Substitutions in a minibinder against a carrier domain-containing protein

The target is a carrier domain-containing protein from Gammaproteobacteria, possibly a single domain of it, with the sequence: MTQLNAILVANKIKEIISERLDLDIPISGINETAGLASEVGVDSIGFIELKFQCEEEFKIQIDEEEFVPEHFFSVHTLSSFIIEKSGALQQ

The starting design is a 72-residue minibinder with the sequence: RKKKKEERRRALRYLRRFLARAENVENPDEFRELAEEFLEEAKRSKDLSDRVVRDIRSSLRFLFWYWIYVKR

Co-folded model of the target and the binder:
């Protein structure tokens, strides 16, 4: 993708959470602003898998300083970070 | 592609072992000490590439922040 859309990124993140993290939660049950740990139920290993899936899906590398709770708080904060990272990366 | 997926699977398997050893950790100094020991074990393993070791280090830092700010 040469240009990422916030809606598309957020929906893809919900898909990863729903289908790839073994959480038994439908995409429709994931509120974009809900805390991923506190409300959605992503556990510690789940966050690491989520990071890997995002790197693969969005073709980015999430640096050590970027893998922080502030970026991974919710679908909204994570999608914002991914969009900013992808724009800075430039192909 | 298969190499990246296998390396990620090794990292996850390694981190699950860390979490099992850390189950009864009660304070941040103990957590840091165990994580450092675990990282040093990973560095000495010739079966783990430099990339996998870096992913493990990054994940251990995240797990510390998770434990501090998200725990109870």
């Amino acid at each position: 993708m040469t240009q990422l859309n916030a809606i598309l990124v957020a929906n893809k993140i919900k898909e990863i959470i729903s289908e790839r993290l073994d959480l038994d939660i439908p995409i429709s049950g994931i509120n974009e602003t809900a805390g991923l740990a506190s409300e959605v139920g992503v556990d510690s290993i789940g966050f690491i898998e989520l990071k890997f899936q995002c790197e693969e899906e969005f073709k980015i590398q999430i640096d050590e300083e970027e893998f922080v709770p502030e970026h991974f708080f919710s679908v909204h904060t994570l999608s914002s970070f991914i969009i900013e990272k992808s724009g800075a990366l430039q192909q | 592609r298969k190499k990246k997926k296998e390396e990620r699977r090794r990292a996850l398997r390694y981190l699950r072992r860390f979490l099992a050893r850390a189950e009864n950790v009660e304070n941040p100094d103990e957590f840091r000490e165990l994580a450092e020991e675990f990282l040093e074990e990973a560095k000495r393993s010739k079966d783990l590439s430099d990339r996998v070791v870096r992913d493990i280090r990054s994940s251990l830092r995240f797990l510390f922040w998770y434990w501090i700010y998200v725990k109870r």

The site centers on a target helix that presents Ser44, Ile45, Phe47, Ile48 and Phe52 alongside the charged Lys51, Glu55 and Glu56. Nearby lie the target's Ala37, Glu64 and a nonpolar patch of Phe67, Val68, Pro69 and Phe72. The binder meets this surface with its first and third helices. Every structure and binding outcome here is computed, and none comes from measurement. Each trial is compared with the parent sequence, the best design up to that point, and substituted positions always belong to the binder.

Trial 1 changes leucine 12 to isoleucine, and predicted affinity is about the same. Leu12, in the first helix, rests on the target's Ile48 and Phe52. Isoleucine keeps both and also reaches Ile45, while the binder's Phe62 loses the target's Pro69. Either aliphatic shape appears to suit this nonpolar surface, and the parent sequence stays.

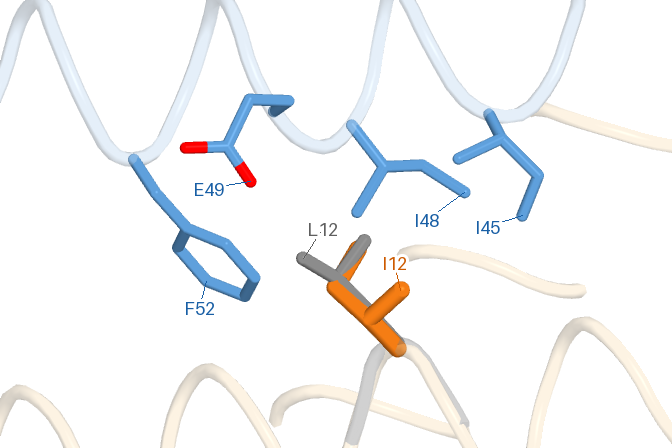
Leucine 12 to isoleucine, with the old side chain in gray, the new one in orange and the target's Ile45, Ile48, Glu49 and Phe52 in blue. Only one of the repeated predictions is pictured each time, with dashes for its possible hydrogen bonds; the discussion ignores those that don't recur across predictions.

Trial 2, serine 58 to tryptophan, ranks lower. This third-helix serine lies against the target's Glu64. Tryptophan adds a hydrogen bond to that residue and contact with neighboring Asp63, but the binder's Asp55 loses its salt bridge to the target's Lys51, and the binder's Phe62 leaves Pro69. The large ring may gain local contacts by displacing the rest of the helix.

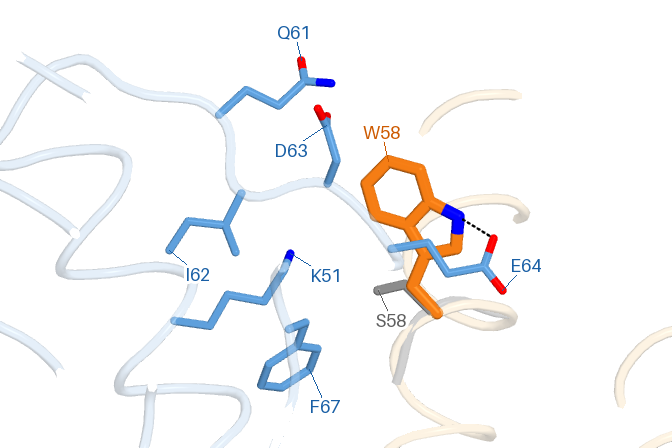
Serine 58 to tryptophan, shown with the target's Lys51, Asp63, Glu64 and Phe67.

In trial 3, phenylalanine 62 becomes tryptophan and predicted affinity falls. Phe62 extends from the third helix into a nonpolar pocket formed by the target's Phe47, Phe67, Val68, Pro69 and Phe72. Tryptophan touches the same residues, so the contacts do not explain the result, although its wider ring may fit less comfortably.

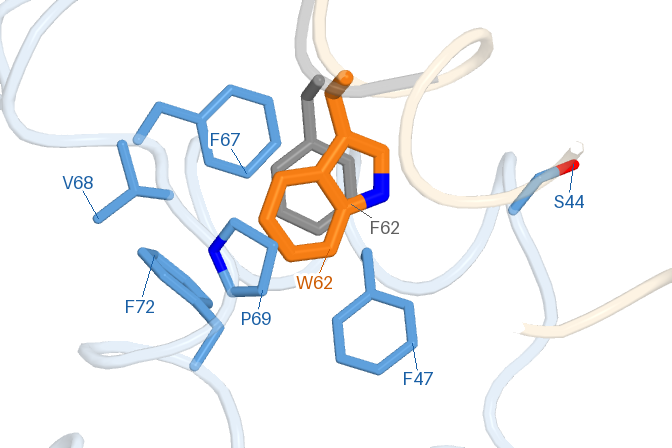
Phenylalanine 62 to tryptophan, among the target's Phe47, Phe67, Val68, Pro69 and Phe72.

Trial 4 replaces arginine 16 with phenylalanine, which is predicted to be harmful. Both side chains reach from the first helix to the target's Ile45, leaving no change in contacts to account for the decline. Arginine may be better able to cover the isoleucine with its aliphatic stem while keeping a charged tip in water.

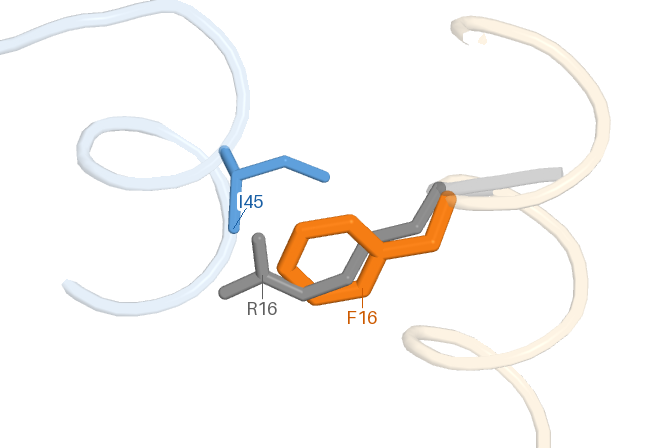
Arginine 16 to phenylalanine, beside the target's Ile45.

With leucine 63 to methionine in trial 5, predicted affinity rises. Leu63, in the third helix, contacts the target's Ser44 and Ile48, and methionine extends this to Ile45. A longer, flexible nonpolar chain plausibly follows the surface of the target helix more closely. The Met63 design becomes the parent sequence.

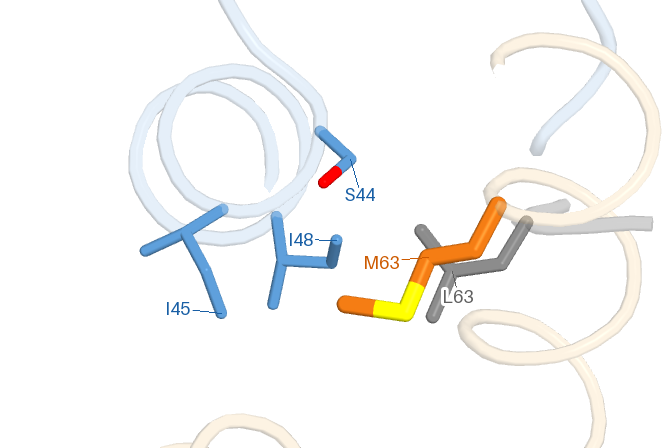
Leucine 63 to methionine, with the target's Ser44, Ile45 and Ile48.

Trial 6 changes tyrosine 66 to arginine and ranks worse. Late in the third helix, Tyr66 lies against the target's Asp43, Ser44 and Phe47. Arginine still touches Asp43 and Phe47, and it forms hydrogen bonds to Ser44 and the Val42 backbone. However, the binder's Met63 loses the target's Ile45, and its Val70 loses Ala37. The new polar bonds apparently fail to make up for the ring and the nonpolar packing around it.

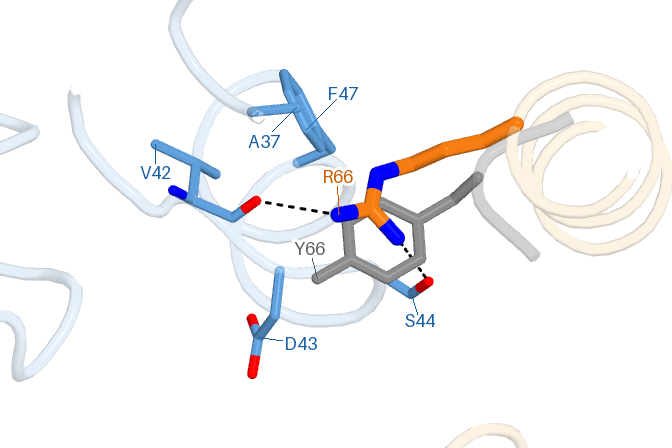
Tyrosine 66 to arginine, near the target's Ala37, Val42, Asp43, Ser44 and Phe47.

Trial 7 substitutes leucine for phenylalanine 62, and predicted affinity is far lower. Leucine keeps the target's Phe47, Phe67, Val68 and Pro69 but falls short of Phe72, and the binder's Met63 loses the target's Ile48. A short, branched side chain may fill the pocket poorly and unsettle its neighbor, though the contacts alone do not establish why the drop is so large.

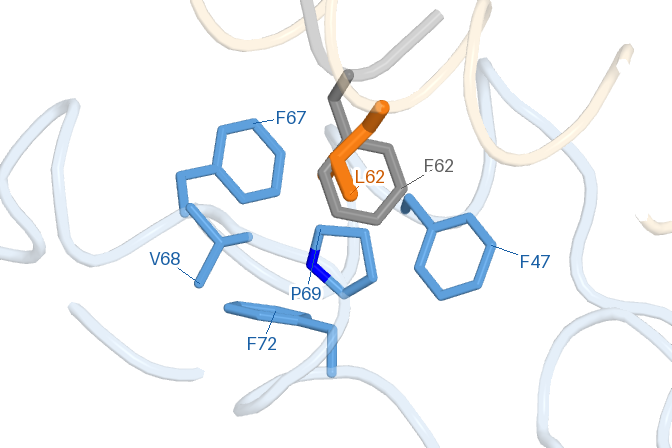
Phenylalanine 62 to leucine, with the target's Phe47, Phe67, Val68, Pro69 and Phe72.

Serine 58 to asparagine, in trial 8, ranks lower. Asparagine touches the target's Glu64 just as serine does, so the contacts offer no explanation. Both a modest and a large increase in size have now cost predicted affinity, which suggests that space here is limited.

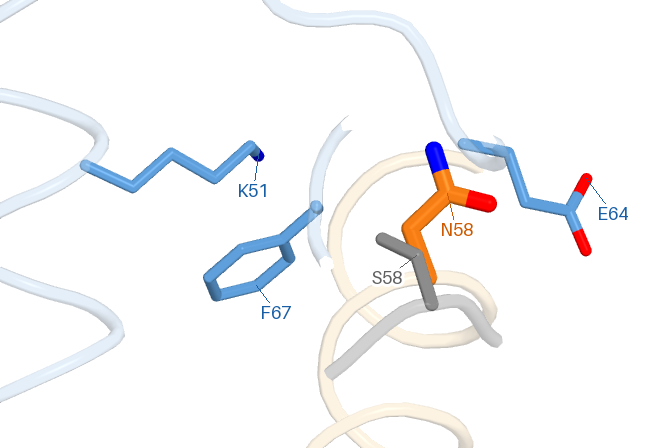
Serine 58 to asparagine, near the target's Lys51, Glu64 and Phe67.

Trial 9 changes tryptophan 65 to isoleucine, and predicted affinity falls. Trp65, in the third helix, rests on the target's Pro69, a favorable partner for a flat aromatic ring. Isoleucine retains that contact, but the binder's Phe62, Met63 and Tyr66 lose the target's Phe72, Ile45 and Asp43, respectively. The tryptophan may help seat this whole stretch of helix.

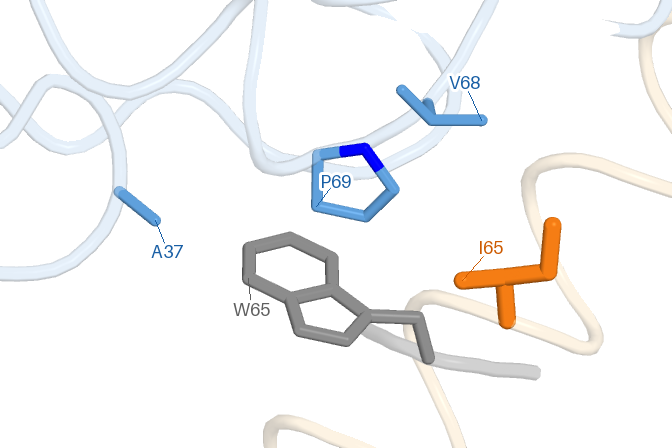
Tryptophan 65 to isoleucine, with the target's Ala37, Val68 and Pro69.

In trial 10, arginine 8 to tryptophan is predicted to be harmful. From the first helix, Arg8 lies across the target's Phe52 and forms salt bridges with Glu55 and Glu56. Tryptophan gives up those bridges, keeps Phe52, and adds contact with Ile48 and Glu49, including a hydrogen bond to the latter. The binder's Lys4 picks up the target's Phe52 and Glu56, but its Leu12 loses both Ile48 and Phe52. The ring seems to crowd out useful nonpolar packing.

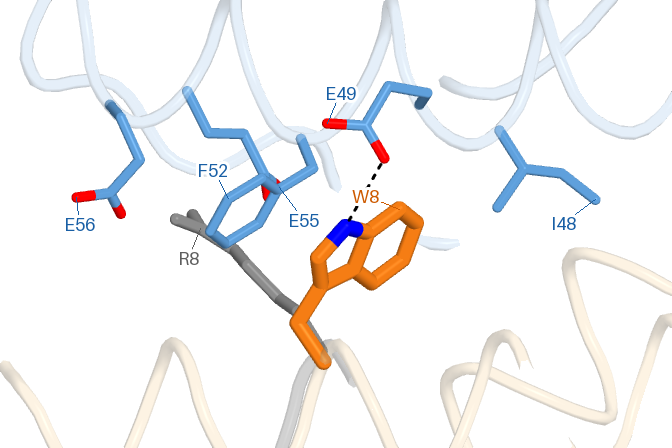
Arginine 8 to tryptophan, with the target's Ile48, Glu49, Phe52, Glu55 and Glu56.

Trial 11, arginine 8 to lysine, leaves predicted affinity essentially unchanged. Lysine preserves the contact with the target's Phe52 and the salt bridge to Glu55, but not the one to Glu56. That bridge therefore appears dispensable. The parent sequence keeps Arg8.

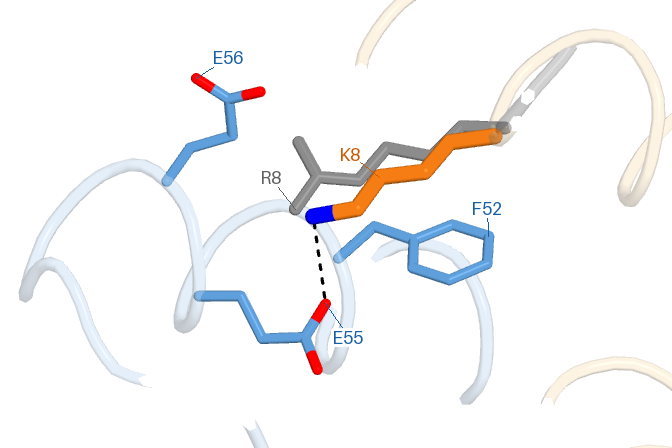
Arginine 8 to lysine, beside the target's Phe52, Glu55 and Glu56.

Trial 12 combines leucine 15 to methionine, aspartate 55 to phenylalanine and tryptophan 65 to phenylalanine, and it ranks far worse. Position 15, in the first helix, still meets the target's Ile48, and position 65 still meets Pro69. In the third helix, Phe55 keeps the target's Phe52 and trades the aspartate's salt bridge with Lys51 for packing against Lys51 and Ile48. The binder's Arg61 also loses its bridge to the target's Glu64, and its Met63 loses Ile45. Lost charge pairing may contribute, but no substitution can be singled out.

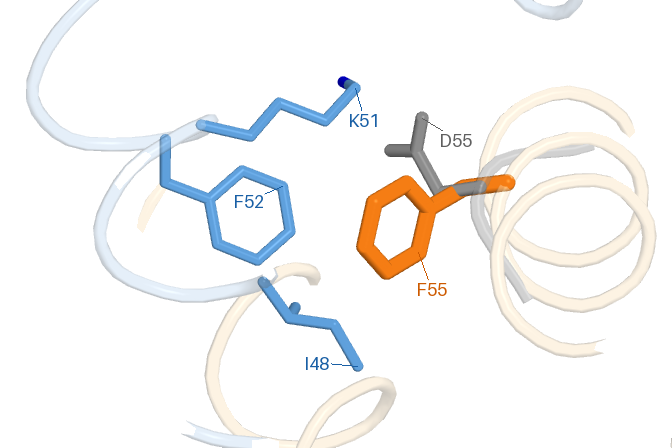
Aspartate 55 to phenylalanine, with the target's Ile48, Lys51 and Phe52.

Trial 13 makes the substitutions arginine 8 to isoleucine, arginine 57 to asparagine and tyrosine 66 to alanine, and predicted affinity falls sharply. The complex is too uncertain for new contacts to be assigned. In the parent sequence, Arg8 pairs with the target's Glu55 and Glu56, Arg57 in the third helix pairs with Glu64, and Tyr66 covers Asp43, Ser44 and Phe47. Weakening widely separated attachment points together may leave no well-defined way to dock.

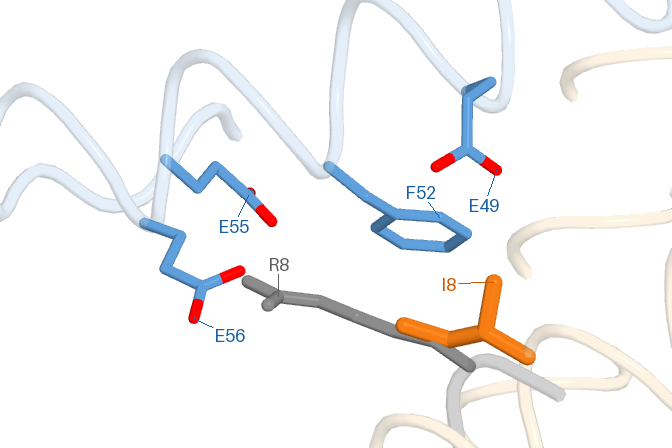
Arginine 8 to isoleucine, shown with the target's Glu49, Phe52, Glu55 and Glu56.

Phenylalanine 62 to tyrosine, in trial 14, is predicted to be harmless. Tyrosine reaches the same target residues, Phe47, Phe67, Val68, Pro69 and Phe72. The pocket seems to accept a hydroxyl on a ring of the same shape, but without benefit, so the substitution is not carried forward.

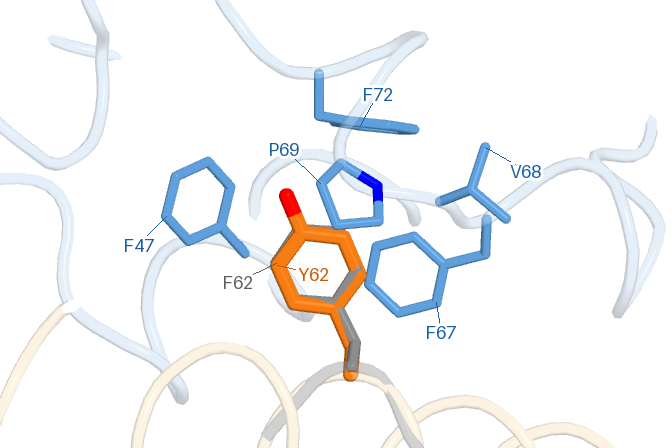
Phenylalanine 62 to tyrosine, among the target's Phe47, Phe67, Val68, Pro69 and Phe72.

Trial 15 changes lysine 5 to serine, arginine 8 to asparagine and methionine 63 back to leucine, and it ranks about level with the parent sequence. Early in the first helix, Ser5 loses the lysine's marginal contact with the target's Glu56. Asn8 keeps Phe52 but forms no salt bridges, and Leu63 keeps Ser44 and Ile48 without Ile45. The contacts do not explain why these losses cost so little, and the substitutions may offset one another. A positive charge at position 8 is apparently not essential. The parent sequence is retained.

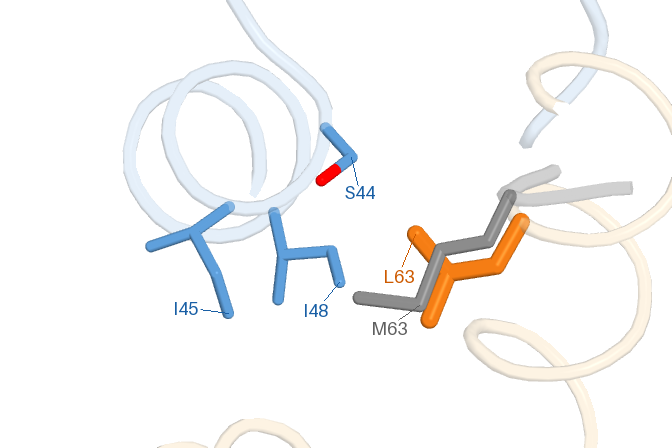
Methionine 63 to leucine, with the target's Ser44, Ile45 and Ile48.

In trial 16, alanine 11 becomes threonine and predicted affinity is higher. Ala11, in the first helix, only grazes the target's Phe52, whereas threonine packs against it. Elsewhere, the binder's Arg54 gains contact with the target's Glu64 as its Arg61 loses a salt bridge there. The slightly larger side chain probably closes a small gap beside the aromatic ring. Thr11 joins Met63 in the parent sequence.

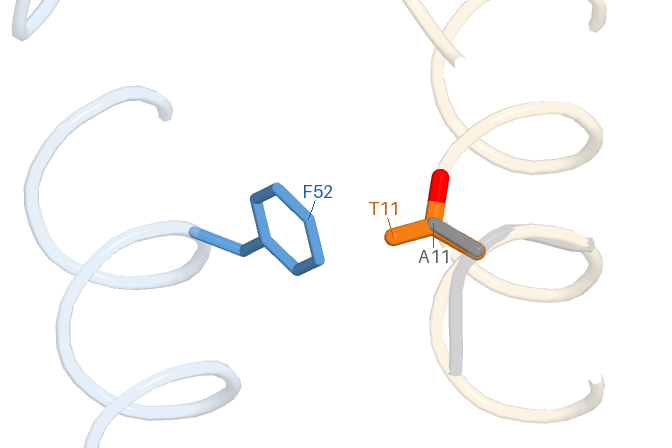
Alanine 11 to threonine, beside the target's Phe52.

Trial 17 combines lysine 4 to arginine, leucine 48 to histidine and phenylalanine 62 to methionine, and it ranks higher. Lys4, in the first helix, has no stable partner, but Arg4 forms a salt bridge with the target's Glu55. Binder position 48 lies in a loop and makes no lasting target contact with either residue. Met62 keeps the target's Phe67, Val68 and Pro69 while giving up Phe47 and Phe72. Along the third helix, Ser58 gains the target's Phe67, Arg57 replaces Arg54 in packing against Glu64, and Arg61 regains its bridge to that glutamate.

The gain cannot be assigned to any one of these substitutions. The result does suggest that position 62 need not be aromatic or reach the target's Phe72, so leucine's poor showing may reflect its branched shape or the disturbance of Met63. All three substitutions enter the parent sequence.

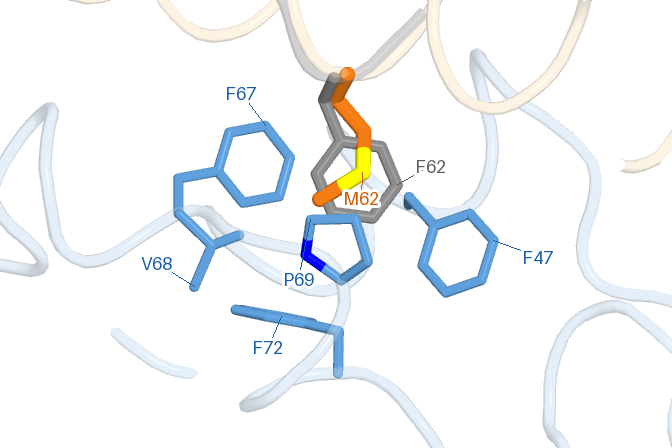
Phenylalanine 62 to methionine, with the target's Phe47, Phe67, Val68, Pro69 and Phe72.

Trial 18 changes arginine 51 to glutamine, with no appreciable change in predicted affinity. Arg51, in the third helix, lies against the target's Gln61 and forms a hydrogen bond with it. Glutamine keeps the hydrogen bond but not the packing, which suggests that a neutral polar group is sufficient here. Arg51 is retained.

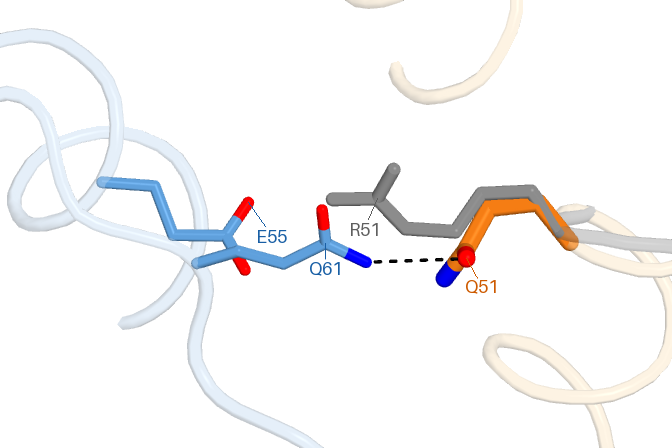
Arginine 51 to glutamine, near the target's Glu55 and Gln61.

The best design overall is the one from trial 17, carrying Arg4, Thr11, His48, Met62 and Met63. It ranks far better than the starting design, and its interface is predicted with confidence. Its sequence is: RKKRKEERRRTLRYLRRFLARAENVENPDEFRELAEEFLEEAKRSKDHSDRVVRDIRSSLRMMFWYWIYVKR

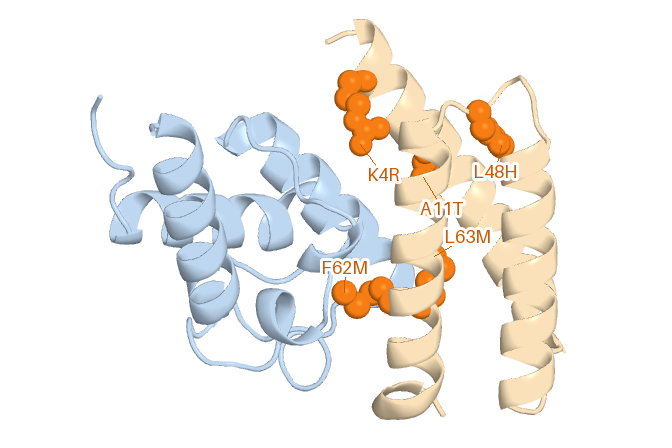
The final complex, with the target in pale blue, the binder in pale orange and the side chains that differ from the start as orange spheres.

For this target, the predictions favor close nonpolar packing over Ile45, Ile48 and Phe52. The binder supplies it with leucine or isoleucine at position 12, leucines at 15 and 19, the stem of Arg16, threonine at 11 and methionine at 63, although leucine at 63 is tolerated in one combination. Against the target's Phe67, Val68 and Pro69, binder position 62 suits phenylalanine or tyrosine, or methionine in the company of Arg4 and His48. Tryptophan at 65, tyrosine at 66 and a small serine at 58 are preferred to the alternatives tried.

Around this core, the favored design pairs Arg4, Lys5 and Arg8 with the target's Glu55 and Glu56, Arg57 and Arg61 with its Glu64, and Asp55 with its Lys51, though not every bridge appears necessary. The predictions argue against tryptophan at binder positions 8, 58 and 62, phenylalanine at 16, leucine at 62, and new hydrogen bonds gained at the expense of neighboring nonpolar packing.